Researcher: The target is a YCII-related domain-containing protein from Duganella guangzhouensis.

Target sequence: MTRVTFLARRSVMPTTKYVLFYKPDPAAFPKAGALFPSHVAHFSAFREQGRLISFGAFADLVGHGSMGIFPSKADAEEFVKNDPFVKEGIVATHEIREWTDSVG

Starting minibinder: MDEIREKLRELEEKIKDDPELSEILRQLVRNVKGLMRQVEELKESGDYEAAEKLYRYVKYFLAGTAESLYEILEEKRQ

Computed backbone of the complex, before any changes:
């Protein structure tokens, strides 16, 4: 019987996150490419500041859009408010849902 | 397919020395690869109209992004 003294590790605790869902407006597709660099700059800045956990597109981009995961509701709300894709109408609608992250 | 790859190669060559634009290009490449996989899946499932529409979207998106990146490059050089 092997005895291994393992130093106590902090348990992974569930955390509350906020999931932002974007749905695109197909009529605005002509503008999306031109705004893409500013959109990338926007989410990259939030990521660098620790205000965005993850962001990306669904495989069915047209039908399902994209989503992001945020550490706070305020971060998600500010992200939407200042996103070039929202300001210029690439995003037709958005929704923020509270989400329990069971793994951390 | 060749049109998409050629355009991405052109963009990479023009922006290779700019870290900010290189990050934007990396994000663009990732999205285009995902979308083109979806185009192929639609064709395999027989959804040819949807596949063609999505392919046109990818080309249109690329052209707009390229134009924007070239404008940013020109502004940086002044």
């Amino acid at each position: 019987m092997t005895r291994v003294t393992f130093l106590a590790r902090r348990s992974v605790m569930p955390t509350t996150k906020y999931v932002l869902f974007y749905k695109p407006d197909p009529a605005a597709f002509p503008k999306a490419g031109a705004l893409f660099p500013s959109h990338v700059a926007h989410f990259s800045a939030f990521r660098e500041q620790g205000r965005l956990i993850s962001f990306g597109a669904f495989a069915d981009l047209v039908g399902h859009g994209s989503m992001g995961i945020f550490p706070s509701k305020a971060d998600a709300e500010e992200f939407v408010k200042n996103d070039p894709f929202v300001k210029e109408g690439i995003v037709a609608t958005h929704e923020i849902r509270e989400w329990t992250d069971s793994v951390g | 397919m060749d049109e998409i790859r050629e355009k991405l190669r052109e963009l990479e060559e023009k922006i290779k020395d700019d870290p900010e634009l290189s990050e934007i290009l990396r994000q663009l490449v990732r999205n285009v690869k995902g979308l083109m996989r979806q185009v192929e899946e639609l064709k395999e499932s027989g959804d040819y109209e949807a596949a063609e529409k999505l392919y046109r979207y990818v080309k249109y998106f690329l052209a707009g992004t390229a134009e924007s990146l070239y404008e940013i490059l020109e502004e940086k050089r002044q």

All structures and binding effects discussed here are computed, not measured.

What happens with the binder replacement I24->N?

Modeller: I24, in helix 2, rests against target P37 and V40. Predicted affinity decreases sharply, and the variant has no reliable bound position. Asparagine is similar in size to isoleucine but polar, so the likely cost is pressing an amide against a nonpolar patch that cannot satisfy it. The starting design remains the parent.

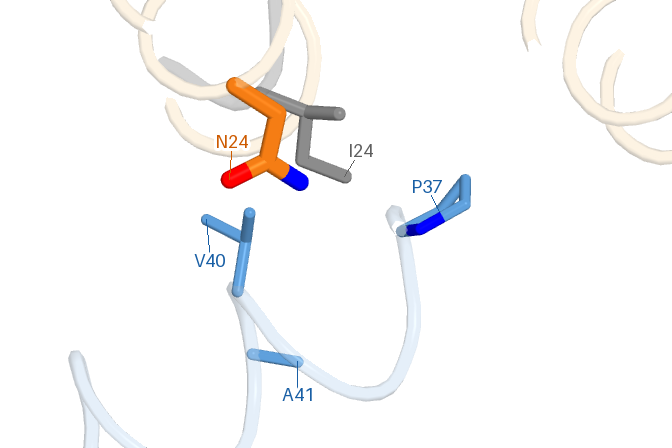
Binder I24->N is overlaid on the parent's pose, with the old side chain gray, the new one orange, and target P37, V40 and A41 blue. In every panel, a dashed line is a polar contact in that particular model; the text goes by what most predictions agree on, which may be fewer bonds.

Researcher: What about I24->L, N31->W and F61->N together?

Modeller: Besides I24, this changes binder N31, which grazes target F36 from helix 2, and binder F61, which lies on target A32, G33 and F36 from helix 3. The calculation strongly disfavors the variant and gives no trustworthy complex. Losing the ring that covers the small alanine and glycine may matter, but the other replacements could also contribute.

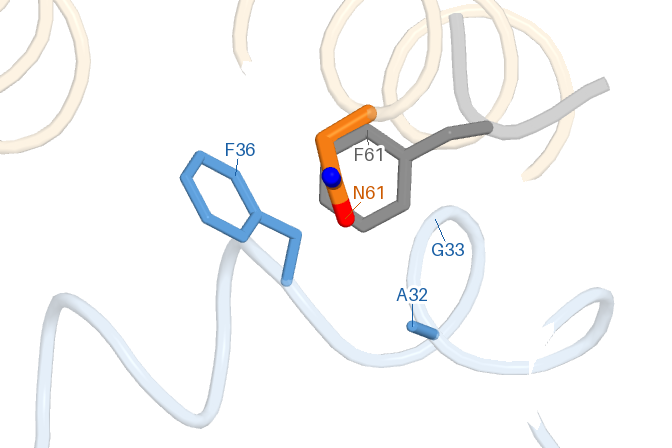
Binder F61->N is shown beside target A32, G33 and F36.

Researcher: How does Q27->I fare?

Modeller: Q27, in binder helix 2, touches target F36, V40 and F43. The replacement is predicted to be beneficial, and this variant becomes the parent. Isoleucine meets the same residues, so the gain probably comes from matching a valine and two aromatic rings with a hydrocarbon side chain instead of an amide.

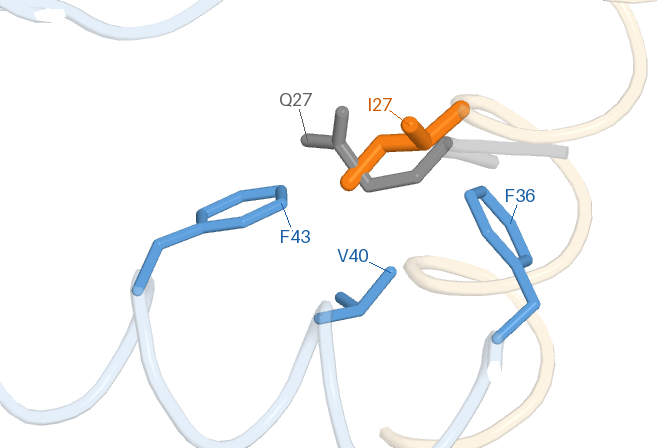
Binder Q27->I appears with target F36, V40 and F43.

Researcher: And I24->M with I27->T?

Modeller: In the parent, both isoleucines touch target F36 and V40; the first also reaches target P37 and the second target F43. This is a much poorer predicted binder, with no dependable placement. Threonine is smaller and more polar, and methionine more flexible, so either could loosen this hydrophobic cluster.

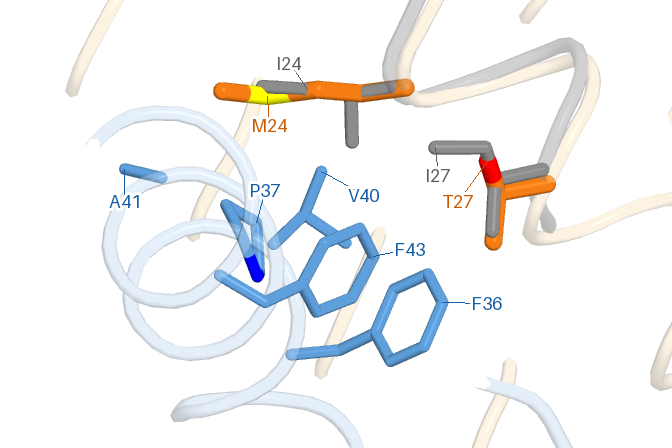
Binder I24->M and I27->T are shown with target F36, P37, V40, A41 and F43.

Researcher: What do I27->F and Y57->L do?

Modeller: Binder I27 sits against target F36, V40 and F43, while Y57, in binder helix 3, leans on target F29. The pair is predicted to be roughly neutral, so the parent stays. Both new residues keep those partners. This suggests that each site accepts other hydrophobic shapes, although opposing effects could be cancelling.

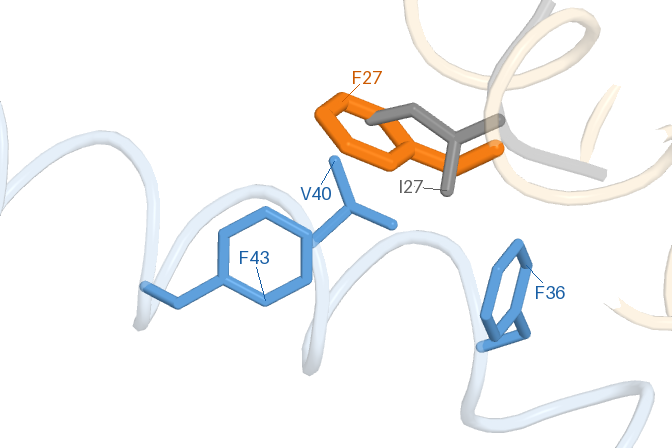
Binder I27->F is drawn with target F36, V40 and F43.

Researcher: Suppose I27->F comes with L28->V and F61->H instead.

Modeller: All three original binder residues touch target F36, and binder F61 also covers target A32 and G33. The variant comes out far behind in the prediction, with its binding mode unresolved. Since I27->F is tolerated alongside Y57->L, suspicion falls on the shorter valine, the more polar histidine, or both.

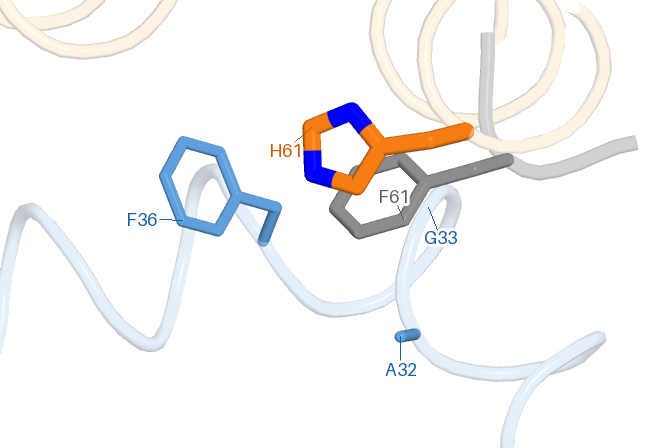
Binder F61->H is shown near target A32, G33 and F36.

Researcher: How about G34->R and F61->V?

Modeller: Binder G34, in helix 2, only brushes target A59, and binder F61 covers target A32, G33 and F36. Predicted affinity decreases greatly, and no convincing complex emerges. Valine may be too short to stand in for the ring, and arginine may crowd a spot that held no side chain.

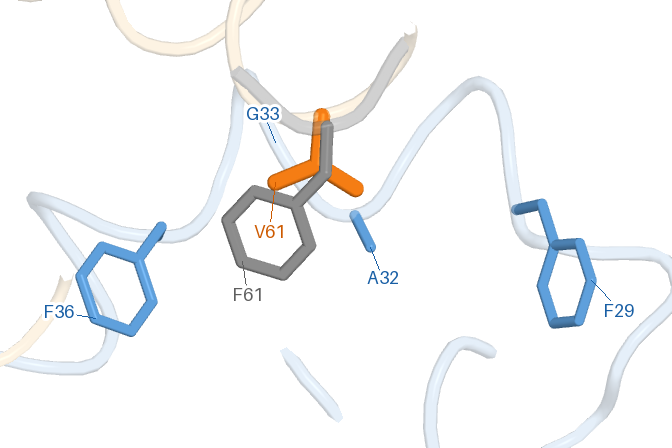
Binder F61->V is overlaid on the parent's pose with target F29, A32, G33 and F36.

Researcher: What follows from L28->Q, N31->D and F61->W?

Modeller: Binder L28 and F61 both bear on target F36, while binder N31 lightly touches target F36 and A57. The combination is predicted to be highly deleterious, and its docking is uncertain. Putting an amide and a negative charge near the target's ring is plausibly costly, and tryptophan may be too bulky.

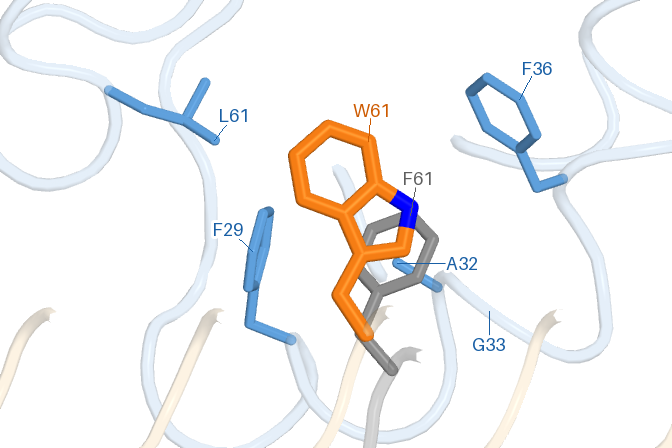
Binder F61->W appears among target F29, A32, G33, F36 and L61.

Researcher: And L69->N with I72->L?

Modeller: Both positions are in binder helix 3 and contact target P37. The variant is strongly disfavored by the calculation and cannot be placed reliably, so the parent still carries only Q27->I. As with I24->N, an amide replaces a hydrophobic neighbour of the proline, a plausible cause, though the change in branching at binder position 72 may also count.

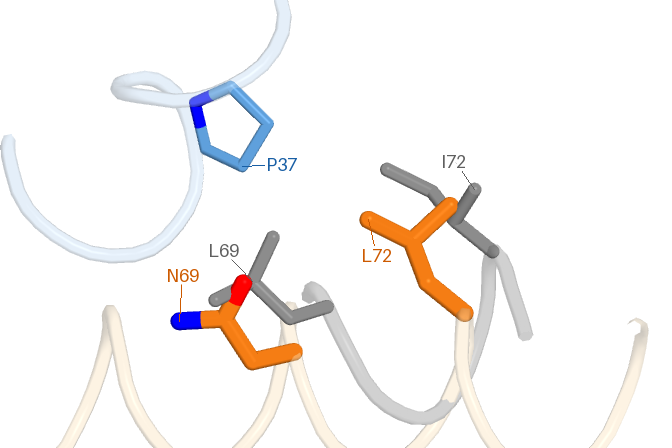
Binder L69->N and I72->L are shown with target P37.

Researcher: What does L35->M do alone?

Modeller: L35, in binder helix 2, contacts target L61. Predicted affinity increases, making this the new parent. Methionine keeps that contact, and binder Y57 now also reaches target V62. The longer, unbranched side chain may let this end of the interface settle more snugly.

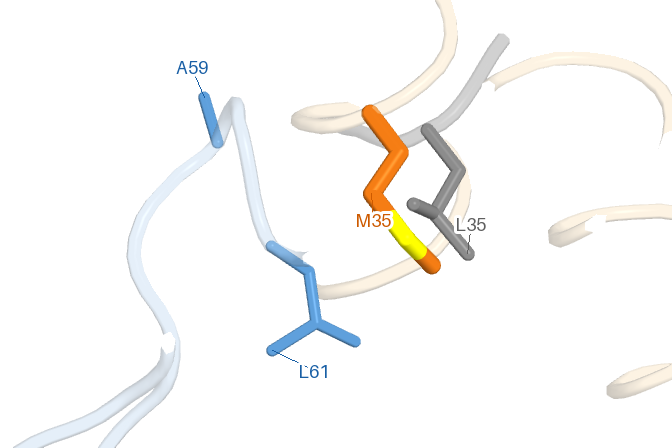
Binder L35->M is drawn beside target A59 and L61.

Researcher: What about L11->M, D47->E and S68->K?

Modeller: Binder L11, in helix 1, and D47, in a loop, make no persistent contact with the target. S68, in binder helix 3, touches target A34 and P37 and hydrogen-bonds to that alanine's backbone. The variant comes out ahead in the prediction, and all three replacements carry forward.

Lysine loses the hydrogen bond but still lies against both residues, perhaps covering them better with its long hydrocarbon stem. The other two positions remain off the interface, yet could act indirectly, so lysine cannot take sole credit.

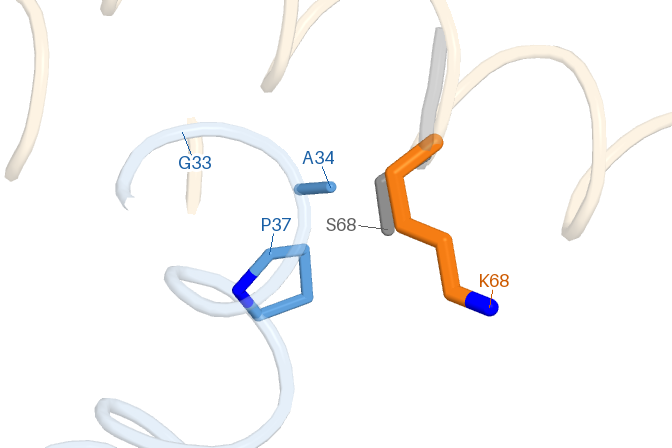
Binder S68->K is shown with target G33, A34 and P37.

Researcher: How do I27->V, F61->A and L69->F fare?

Modeller: In this parent, binder I27 touches target F43, binder F61 touches target A32, G33, F36 and F85, and binder L69 touches target P37. The result is a far poorer predicted binder and is set aside.

The binder shifts on the target. Its V27 only skims target V40 and S44, its A61 retains just target F36, and its F69 has no lasting contact. Binder I24 and L28 pick up new partners, while binder M35 leaves target L61. Shrinking two central side chains probably removes packing that holds the helices in register.

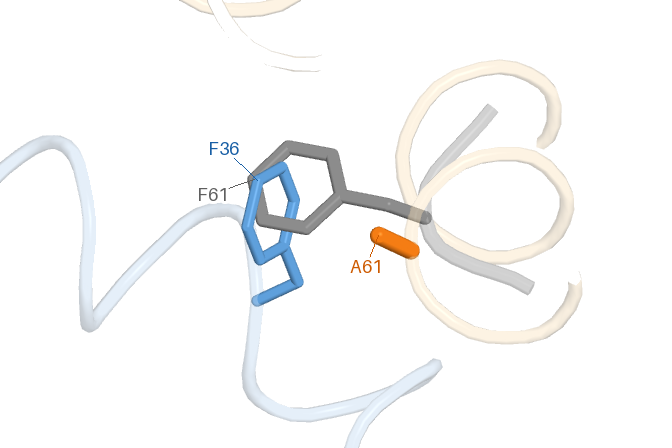
Binder F61->A appears with target F36, with the parent overlaid on the variant's pose.

Researcher: What of Y57->I and A63->N?

Modeller: Binder Y57 now touches target F29, L61 and V62, whereas A63, also in binder helix 3, has no regular target partner. Predicted affinity is essentially unchanged, and the parent is retained. Isoleucine keeps only target F29, and asparagine stays off the interface. Binder Q38 loses target A59, and binder T65 loses its backbone-to-backbone hydrogen bond with target G33. The contacts do not explain why these losses cost so little.

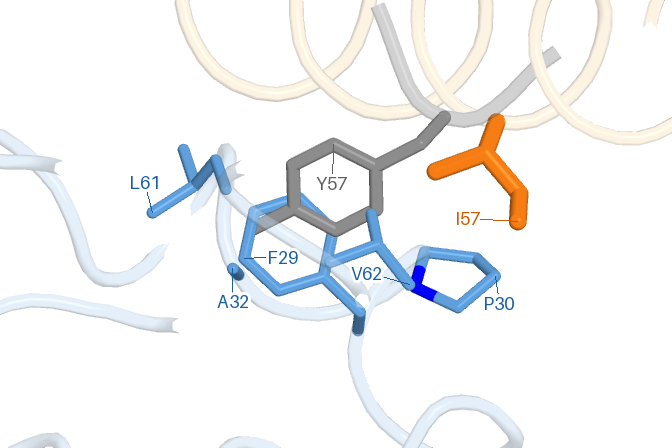
Binder Y57->I is shown with target F29, P30, A32, L61 and V62.

Researcher: And N31->I with I72->M?

Modeller: Binder N31 makes only glancing contact with target F36 and A57, and binder I72 rests on target P37. The pair is favored by the calculation and becomes the parent.

Isoleucine now packs against target F36 and A57, while methionine keeps target P37. Binder Y60 gains target P30 and binder F61 gains target F29, although binder Y57 loses target L61 and binder T65 loses its backbone-to-backbone bond. Extending the hydrophobic cluster at binder position 31 is a likely explanation, but neither replacement is tested alone.

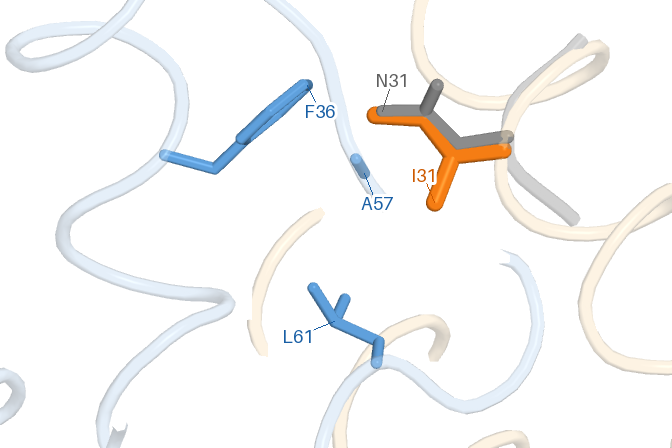
Binder N31->I is drawn with target F36, A57 and L61.

Researcher: What happens with Y60->V, G64->Y and T65->S?

Modeller: Along binder helix 3, Y60 touches target P30, G64 grazes target G33 and A34, and T65 sits on target G33 and hydrogen-bonds to its backbone. Predicted affinity decreases, so the parent stands.

Valine and serine preserve their predecessors' contacts, the new tyrosine lies on target P30 and G33, and binder Y57 adds packing against target P26. These contacts do not account for the decline. Possibly a bulky ring in place of glycine hinders the close approach of the helices.

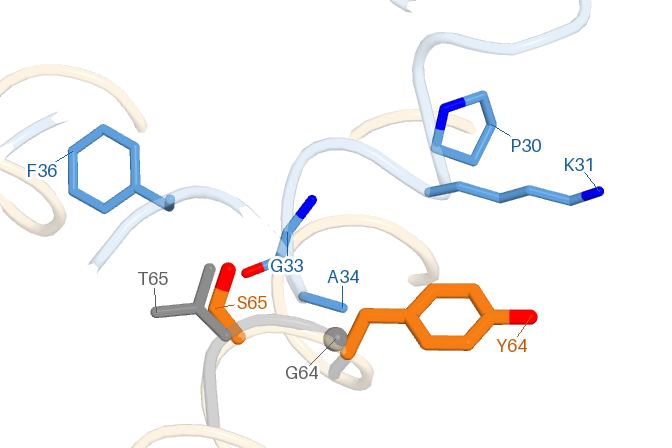
Binder G64->Y and T65->S appear with target P30, K31, G33, A34 and F36.

Researcher: How about I27->R and Y57->R?

Modeller: Binder I27 touches target F36, V40 and F43. Binder Y57 touches target F29 and V62 and hydrogen-bonds to the backbone of target P26. The variant comes out behind in the prediction and is not kept.

The arginines retain the packing partners, but that hydrogen bond disappears. Binder I24, I31 and Y60 lose target V40, A57 and P30, respectively, although binder T65 regains its backbone-to-backbone bond and touches target P37. Arginine's stem can lie on nonpolar surfaces, but its charged tip probably suits these sites poorly.

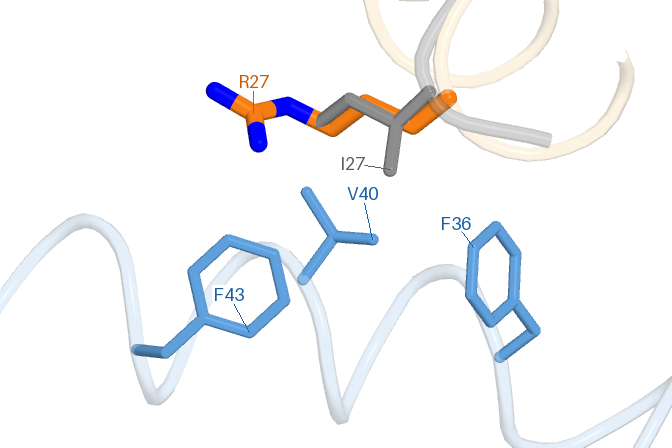
Binder I27->R is shown beside target F36, V40 and F43.

Researcher: Which design is best overall?

Modeller: It is the variant carrying L11->M, Q27->I, N31->I, L35->M, D47->E, S68->K and I72->M. It is a far better predicted binder than the starting design, and its interface is modelled with confidence.

Final sequence: MDEIREKLREMEEKIKDDPELSEILRILVRIVKGMMRQVEELKESGEYEAAEKLYRYVKYFLAGTAEKLYEMLEEKRQ

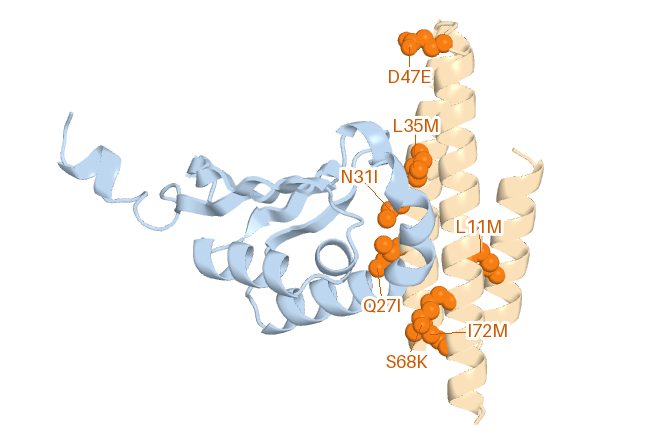
The whole final complex shows the target in pale blue and the binder in pale orange, with side chains that differ from the start as orange spheres.

Researcher: What does this target want from a binder?

Modeller: The predictions favor two helices presenting a largely hydrophobic face around target F36 and P37. In binder helix 2, I24, I27, L28 and I31 surround target F36 and between them reach target P37, V40, F43 and A57. Binder M35 covers target L61, and binder Q38 meets target A59 and D60. Single replacements give the clearest preferences: isoleucine over an amide at binder positions 24 and 27, and methionine over leucine at 35.

In binder helix 3, the predictions favor keeping F61 over target F29, A32, G33 and F36. Every variant replacing it falls far behind, though each carries other replacements too. Binder T65 supplies a hydrogen bond to the backbone of target G33, binder Y60 covers target P30, and the long side chains of binder K68 and M72 lie on target P37. Binder position 57 appears to accept tyrosine, leucine or isoleucine.

The calculations disfavor variants that add polar or charged groups to this face, including at binder position 69, or that shrink its central side chains. Bulk at binder position 64 also deserves caution, since extra contacts alone do not ensure higher predicted affinity.